Changing an antibody against a bacterial acyl carrier protein

The target is an acyl carrier protein from Bacillota: MNEVKEKIRQFLSRFFYSNDIQDDDNILEMDTVNSLFTMQLLMFLESEFKFQVSNEDIDLENFKSINAIVNYLRKKGVS

The starting heavy and light variable domains, each numbered sequentially, are: VH: EVKLQESGGGLVQPGGSLKLSCATSGFTIRKYDMYWVRQTPEKRLEWVAYIIMFSSNTYYPDTVKGRFTISRDNAKNTLYLQMSRLKSEDTAMYYCARHSVQNGMTYWGQGTTVTVSS VL: DIVLTQSPSSLSASLGDTITITCHASQNDNDFLSWYQQKPGNIPKLLIYKASSLETGVPSRFSGSGSGTGFTLTISSLQPEDIATYYCQQLGYDSFTFGGGTKLEIK

This is the structural model for those sequences.
Amino acid sequence: MNEVKEKIRQFLSRFFYSNDIQDDDNILEMDTVNSLFTMQLLMFLESEFKFQVSNEDIDLENFKSINAIVNYLRKKGVS
Amino acid sequence: EVKLQESGGGLVQPGGSLKLSCATSGFTIRKYDMYWVRQTPEKRLEWVAYIIMFSSNTYYPDTVKGRFTISRDNAKNTLYLQMSRLKSEDTAMYYCARHSVQNGMTYWGQGTTVTVSS
Amino acid sequence: DIVLTQSPSSLSASLGDTITITCHASQNDNDFLSWYQQKPGNIPKLLIYKASSLETGVPSRFSGSGSGTGFTLTISSLQPEDIATYYCQQLGYDSFTFGGGTKLEIK
């Protein structure tokens, strides 16, 4: 559902022109991404979708693109 | 096992140059923000250089901007600090450090001493 | 750039005391503030991250609090091994800023 992607794009718009980001683009390799951005992304996901990212789930491949994040959220049963 | 080991420190005259190295193992250096942090003889901790994960973007405080350059060699898993136009106030223990986003942990090397003296 | 102002710069306390150390950020940037302990002759050791999260293996008598511009490290039931200098540090987008340090002595 595009609602989840829209929320993620809205978050990304604080940092990028989110309309230029394709769903499979690797956002973690963009020039402005660092540890602070990554920590803010994880906090956003936890707050917005009401779950906790466990240490076992912290593999940056889960969060490297919009599609990766959506797939991760689906695996966690987030609705 | 994450390991960081600095080298290349020594005694240098004011106006001189020195290149520090940080050999790393147990992780892929490109995937992490990397830092050089110094501790002065007065025990102040000061960051002096920062390179962003996955990119070539670098940042420096005004105290060293234009004199220090951080770089990394991803093939050698090694971080560098090129220091130029050294001043007596650059005398410090220099550490390399890696930040872990997972738990906020910062891994430190054991440090290498730079002394800038006539 | 953010300036972190630590208070006090030095502190003398008795065994068993509870003490607080404050760290003030010059602007409200984020709450990714860490506290480090450096015992004499050692490298700094992480105690607290994300303002209030206790690092693994750190005694529960250490705690962190605060948000925005004001942050506090609290040490309860002071022990002899707590003799150290304590530093706050904020993770910035383009910086890795430290406070000036607080030297703790036990009397």
């Amino acid at each position: 559902m595009n609602e989840v992607k829209e929320k993620i794009r809205q978050f990304l718009s604080r940092f990028f022109y989110s309309n230029d980001i394709q769903d499979d683009d690797n956002i973690l390799e963009m020039d402005t991404v660092n540890s602070l951005f990554t920590m803010q992304l994880l906090m956003f996901l936890e707050s917005e979708f009401k779950f906790q990212v466990s240490n076992e789930d912290i593999d940056l491949e889960n969060f490297k693109s919009i599609n990766a994040i959506v797939n991760y959220l689906r695996k966690k049963g987030v609705s | 096992e994450v390991k960081l080991q600095e080298s290349g420190g020594g005694l240098v005259q004011p106006g001189g140059s020195l290149k520090l190295s940080c050999a790393t193992s147990g992780f892929t250096i490109r995937k992490y923000d990397m830092y050089w942090v110094r501790q002065t003889p007065e025990k102040r901790l000061e960051w002096v250089a920062y390179i962003i994960m996955f990119s070539s973007n670098t940042y420096y405080p005004d105290t060293v901007k234009g004199r220090f350059t951080i770089s990394r060699d991803n093939a050698k898993n090694t971080l560098y600090l090129q220091m130029s136009r050294l001043k007596s106030e650059d005398t410090a223990m220099y550490y390399c450090a890696r930040h872990s986003v997972q738990n906020g942990m910062t891994y430190w090397g054991q440090g290498t001493t730079v002394t800038v003296s006539s | 750039d953010i300036v972190l102002t630590q208070s006090p710069s030095s502190l003398s306390a008795s065994l068993g005391d509870t003490i607080t150390i404050t760290c003030h950020a010059s602007q409200n940037d984020n709450d990714f503030l860490s506290w480090y302990q450096q015992k004499p002759g050692n490298i700094p050791k992480l105690l607290i991250y994300k303002a209030s999260s206790l690092e693994t293996g750190v005694p529960s008598r250490f705690s962190g609090s605060g948000s925005g511009t004001g942050f506090t490290l609290t040490i309860s039931s002071l022990q002899p091994e707590d003799i150290a200098t304590y530093y706050c540090q904020q993770l910035g987008y383009d910086s890795f800023t430290f406070g000036g340090g607080t030297k703790l002595e036990i009397k």

Every structure and every effect on binding described here is predicted by computer rather than measured.

The first design puts phenylalanine in place of heavy His99, aspartate in place of heavy Ser100 and tyrosine in place of heavy Val101, all in CDR-H3. It is predicted to improve binding. His99 lay against target Ser35, and Phe99 also reaches Met39, while Asp100 only grazes that methionine. Where Val101 touched target Thr38, Tyr101 packs against Leu42, Glu46 and Ile58 and hydrogen-bonds to Glu46 and the Val53 backbone. The pose shifts, bringing heavy Tyr35 into a hydrogen bond with target Ser35 and breaking the salt bridge from heavy Arg30 to target Glu29. Larger rings plausibly cover this greasy surface better, though no single replacement can take the credit. All three carry forward in the running best.

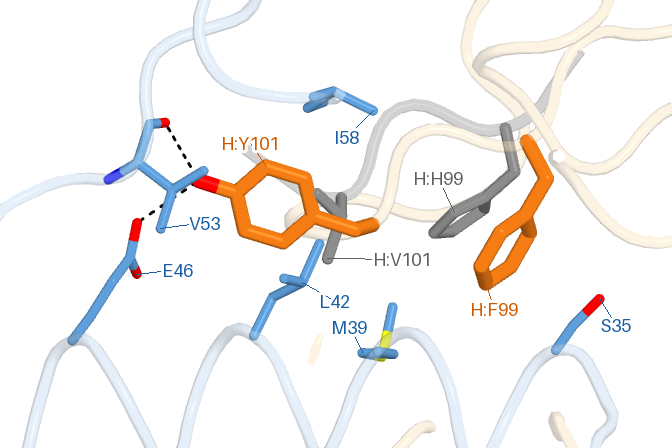
Heavy Tyr101 and Phe99 near target Ser35, Met39, Leu42 and Glu46, with the old binder laid onto the new pose, old side chains gray, new ones orange and target residues blue. In every panel, a dashed line is a polar contact in that particular model; some don't hold up in repeat predictions, and the text doesn't count them.

Next come alanine in place of heavy Ser55, tryptophan in place of light Leu91 and arginine in place of light Tyr93. Predicted binding is severely impaired, and the running best stands. Leu91 in CDR-L3 fitted against target Ser35, Leu36 and Met39, Tyr93 made a backbone hydrogen bond to Asn34, and Ser55 skimmed Leu28 and Glu29. Tryptophan may be too bulky for its site, but the variant has no reliable pose to check this against.

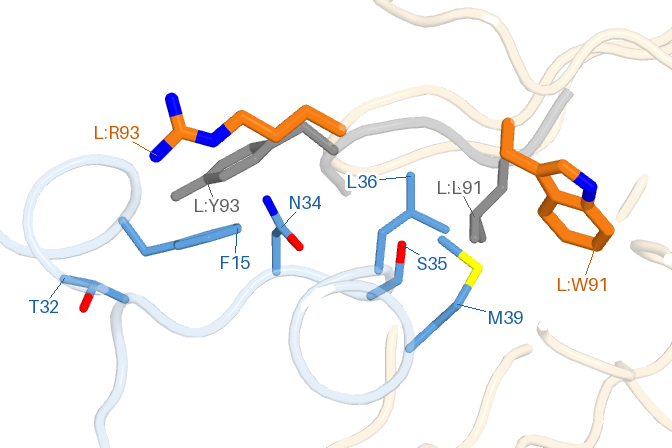
Light Arg93 and Trp91 with target Asn34, Ser35, Leu36 and Met39.

Leucine in place of light Tyr93, on its own, leaves predicted binding essentially unchanged and is not kept. The hydrogen bond to target Asn34 survives, and leucine adds packing against Leu36. Because that bond uses the antibody's backbone, the tyrosine ring appears dispensable.

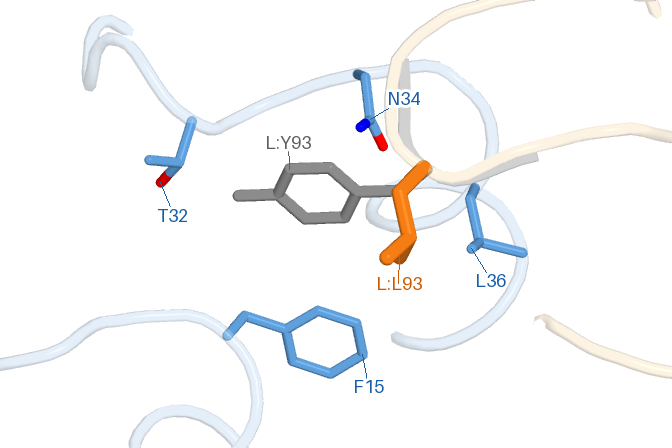
Leucine in place of light Tyr93, near target Asn34 and Leu36.

The following design has phenylalanine in place of heavy Tyr50, tryptophan in place of heavy Tyr59 and methionine in place of light Leu91. This combination is predicted to impair binding and is dropped. Heavy position 50 moves from target Asn34 to Ser35, and Met91 keeps Leu36 and Met39 but loses Ser35. In CDR-H2, Trp59 still packs against the target but lacks Tyr59's hydrogen bonds to the backbone of Asp31 and Val33. Losing the hydroxyl that can grip this loop is a plausible cause.

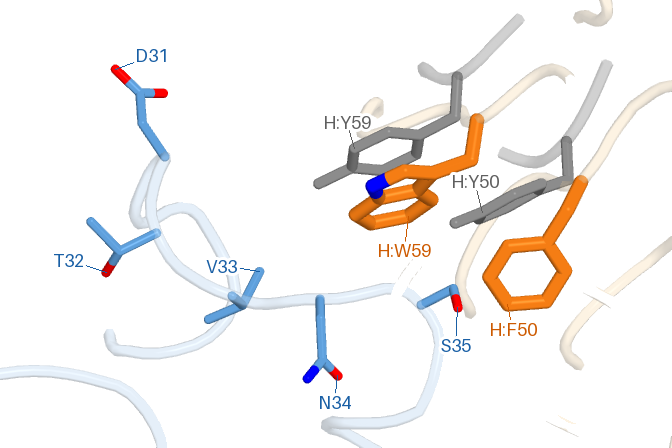
Heavy Trp59 and Phe50 beside the target stretch from Asp31 to Ser35.

With isoleucine in place of heavy Gln102, arginine in place of light Lys50 and glycine in place of light Tyr93, binding is predicted to improve. Gln102 had no lasting contact, whereas Ile102 lies along target Val53, Ser54 and Asn55. Arg50 in CDR-L2 keeps lysine's contact with target Met43 and adds a salt bridge to Glu46. Gly93 preserves the backbone bond to Asn34 with no side chain at all. Heavy Tyr101 also gains packing against target Ser35 and Thr38. This design becomes the running best, with all three replacements.

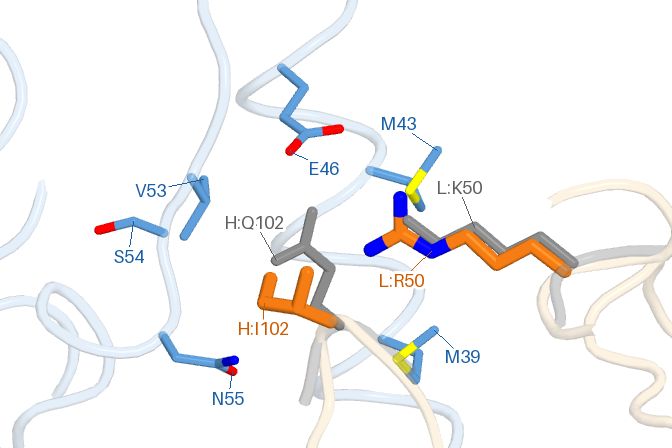
Heavy Ile102 and light Arg50 with target Met43, Glu46 and Val53 to Asn55, the old binder laid onto the new pose.

Asparagine in place of heavy Ile102 is predicted to impair binding, so isoleucine stays. Asparagine trades the packing along target Val53 to Asn55 for a hydrogen bond to the Val53 backbone, and heavy Met53 loses touch with target Ile58. A polar group must shed water to form such a bond, and here nonpolar coverage seems worth more.

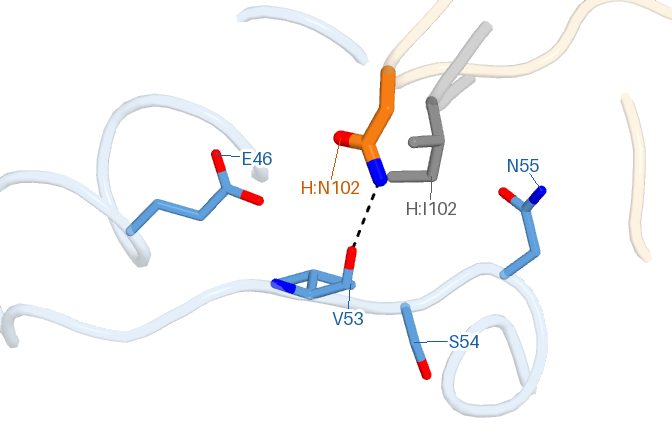
Asparagine in place of heavy Ile102, near target Val53, Ser54 and Asn55.

Another design combines lysine in place of heavy Phe54, serine in place of heavy Asp100 and valine in place of heavy Tyr101. The prediction is that it greatly impairs binding, and it is set aside. Phe54 in CDR-H2 rested on target Leu28, Asp59 and Leu60, which lysine abandons for a salt bridge with Glu29. Val101 keeps target Thr38 and Leu42 but no longer reaches Ser35 or Met39, and position 100 remains marginal. The new charge pair probably cannot repay the loss of both rings.

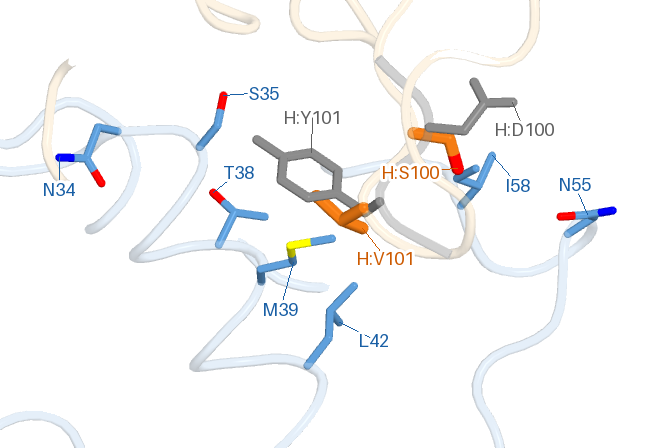
Heavy Val101 and Ser100 with target Ser35, Thr38, Met39, Leu42 and Ile58.

Histidine in place of heavy Phe54, asparagine in place of heavy Ser55 and leucine in place of heavy Phe99 are together predicted to impair binding sharply. His54 still meets target Leu28 and Leu60, exchanging Asp59 for Val33. Asn55 gives up serine's packing against target Glu29, and Leu99 only brushes the Met39 that phenylalanine pressed against. Heavy Tyr35 also loses its hydrogen bond to target Ser35. A more polar ring among leucines and a looser central fit could both contribute. The running best is retained.

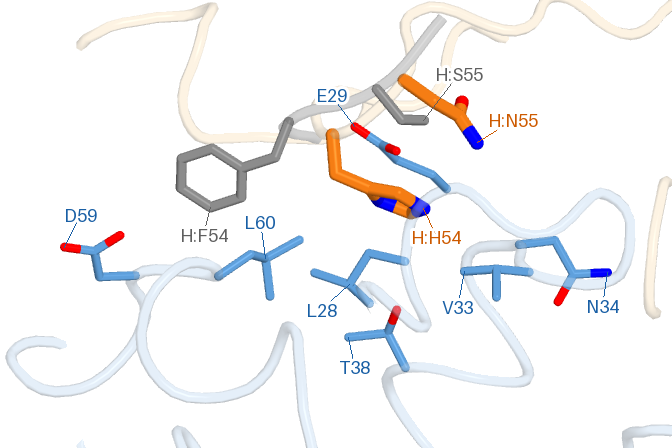
Heavy His54 and Asn55 near target Leu28, Glu29, Val33 and Leu60.

Isoleucine in place of heavy Phe99 is the only replacement in the next design. It is predicted to impair binding and is discarded. Isoleucine makes no stable contact where phenylalanine reached target Met39, and heavy Tyr101 slips off Ser35 and Thr38. New contacts from heavy Lys31 to target Ile58 do not compensate. Hydrophobicity alone seems insufficient here, perhaps because a flat ring reaches farther and supports its neighbors.

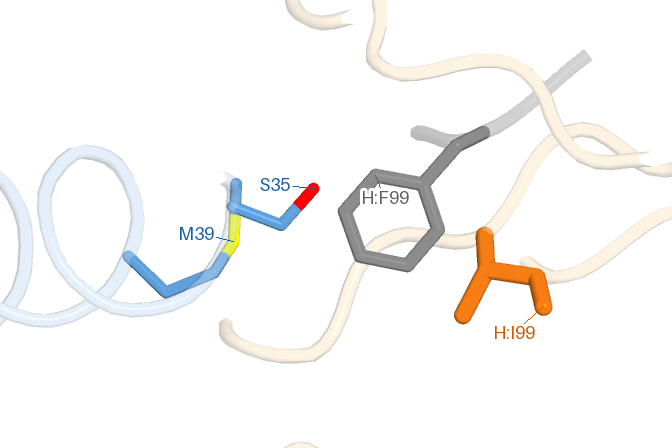
Isoleucine in place of heavy Phe99, with target Ser35 and Met39.

The next design carries valine in place of heavy Asn57, methionine in place of light Asn30 and lysine in place of light Arg50. Binding is predicted to be heavily impaired, leaving the running best as it is. Asn57 in CDR-H2 hydrogen-bonded to the backbone of target Met30 and Val33, which a valine side chain cannot do. Asn30 touched target Leu36, and Arg50 met Met43 and Glu46. No dependable pose emerges, so blaming the lost hydrogen bonds is only an inference.

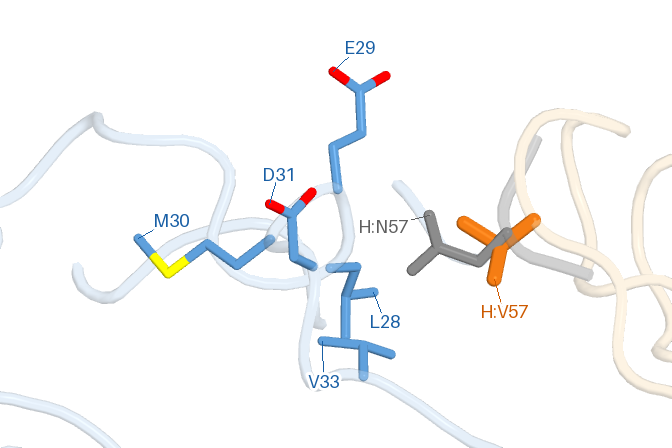
Valine in place of heavy Asn57, with target Leu28 to Asp31 and Val33.

Asparagine in place of heavy Asp33, threonine in place of heavy Tyr35 and tyrosine in place of light Asp29 are likewise predicted to impair binding greatly, and none is kept. Both heavy residues, in CDR-H1, hydrogen-bonded to target Ser35, while Asp29 had no regular partner. The new pose is uncertain, but threonine is probably too short to stand in for tyrosine, and asparagine is a weaker acceptor than aspartate.

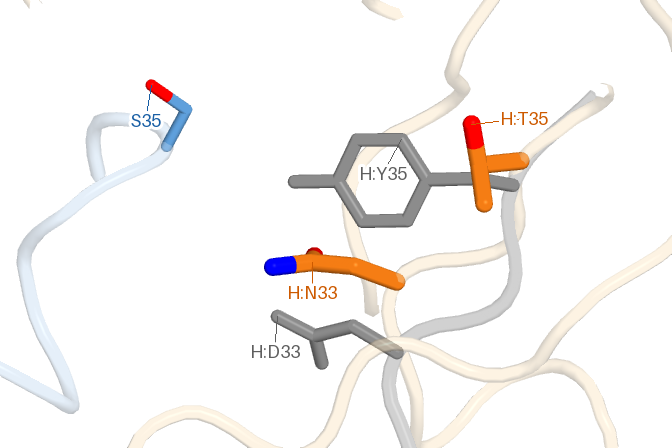
Heavy Asn33 and Thr35 with target Ser35.

For serine in place of heavy Tyr35, methionine in place of heavy Phe54 and glutamine in place of light Asp29, the prediction is badly impaired binding. The running best holds. This design again shortens a partner of target Ser35, and it removes the ring from Leu28, Asp59 and Leu60. Either could matter, as could changing Asp29, and without a trustworthy pose they cannot be separated.

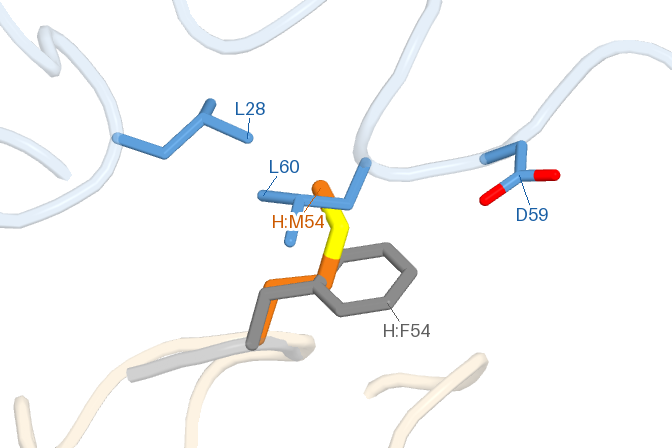
Methionine in place of heavy Phe54, laid onto the earlier pose, with target Leu28, Asp59 and Leu60.

A further design uses glutamate in place of heavy Asp33, arginine in place of heavy Tyr35 and tyrosine in place of heavy Phe99. Predicted binding stays about level, and the replacements are not adopted. Glu33 and Arg35 both keep the hydrogen bonds to target Ser35, while Tyr99 retains a ring but only skims Ser35 and Met39. This suggests that the serine accepts different polar partners, provided they can reach it.

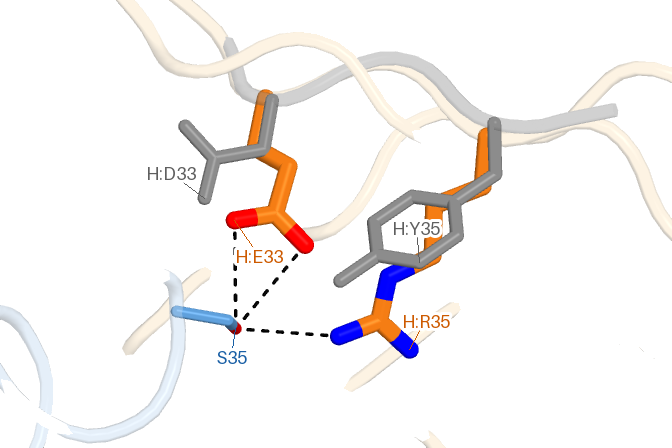
Heavy Glu33 and Arg35 with target Ser35.

Lysine in place of light Arg50, now alone, is predicted to improve binding and enters the running best. The restored lysine packs against target Met39, giving up Met43 and the salt bridge to Glu46. Light Tyr49 joins it on Met39, and heavy Tyr50 gains a hydrogen bond to the target's Ser35 backbone. These contacts may outweigh the salt bridge. The result also suggests that arginine did not drive the earlier gain, and that lysine was not the problem when combined with heavy Val57 and light Met30.

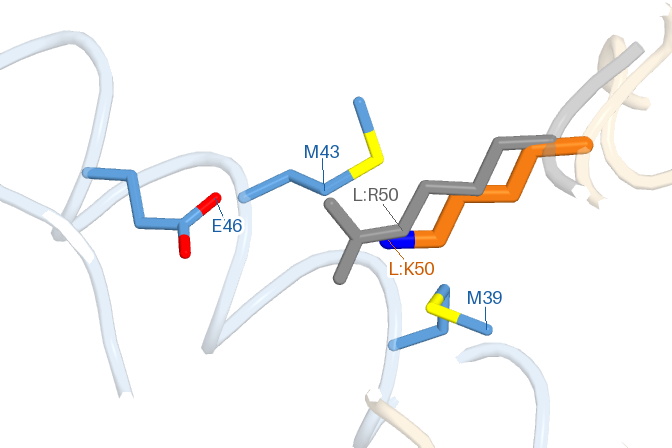
Lysine in place of light Arg50, with target Met39, Met43 and Glu46.

Phenylalanine in place of heavy Asn57, lysine in place of heavy Tyr59 and methionine in place of heavy Phe99 give a design predicted to impair binding drastically. It is not kept. Asn57 and Tyr59 together held the target backbone at Met30, Asp31 and Val33, while Phe99 by now only grazed Met39. Removing both loop-binding side chains is a likely explanation, though the pose is too uncertain to confirm it.

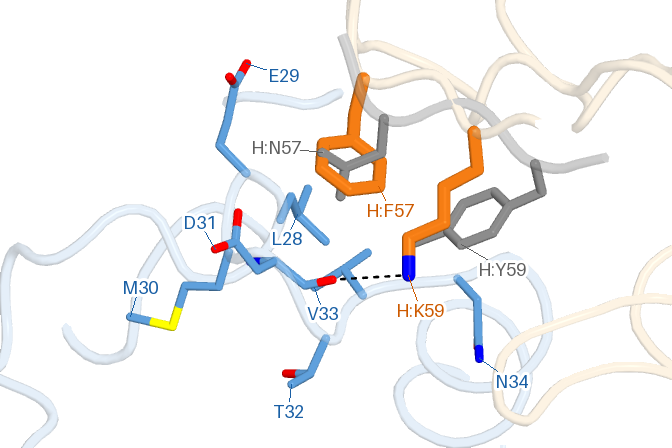
Heavy Phe57 and Lys59 with the target stretch from Leu28 to Asn34.

The best design overall carries heavy Phe99, Asp100, Tyr101 and Ile102 and light Gly93, with light Lys50 as it began. It is predicted to improve binding greatly over the start, with a confidently modelled interface.

Its sequence is: VH: EVKLQESGGGLVQPGGSLKLSCATSGFTIRKYDMYWVRQTPEKRLEWVAYIIMFSSNTYYPDTVKGRFTISRDNAKNTLYLQMSRLKSEDTAMYYCARFDYINGMTYWGQGTTVTVSS VL: DIVLTQSPSSLSASLGDTITITCHASQNDNDFLSWYQQKPGNIPKLLIYKASSLETGVPSRFSGSGSGTGFTLTISSLQPEDIATYYCQQLGGDSFTFGGGTKLEIK

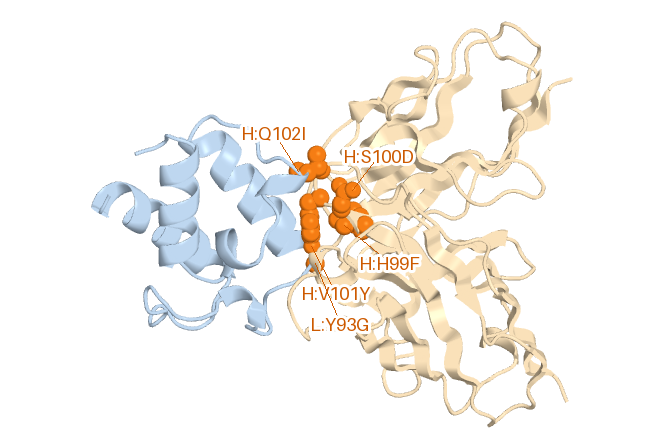
The final complex, target pale blue and antibody pale orange, with side chains that differ from the start as orange spheres.

The predictions favor a binder that pairs precise hydrogen bonds with broad nonpolar packing. Target Ser35 wants polar side chains that reach it from heavy positions 33 and 35. The backbone from target Met30 to Val33 is held by the amide of heavy Asn57 and the hydroxyl of heavy Tyr59. Target Asn34 bonds to the backbone of light position 93, where glycine suffices.

The target helix bearing Leu36, Met39 and Leu42 suits rings and hydrocarbon chains, supplied by heavy Tyr101 and light Phe32, Tyr49, Lys50 and Leu91, with an aromatic residue favored at heavy 99. Heavy Ile102 covers target Val53 to Asn55, and heavy Phe54 covers Ile58 to Leu60. The clearest things to avoid, from single replacements, are isoleucine at heavy 99, asparagine at heavy 102 and arginine at light 50. The combined replacements also caution against shortening heavy Tyr35, removing the loop's hydrogen-bond partners, or trading aromatic packing for a salt bridge.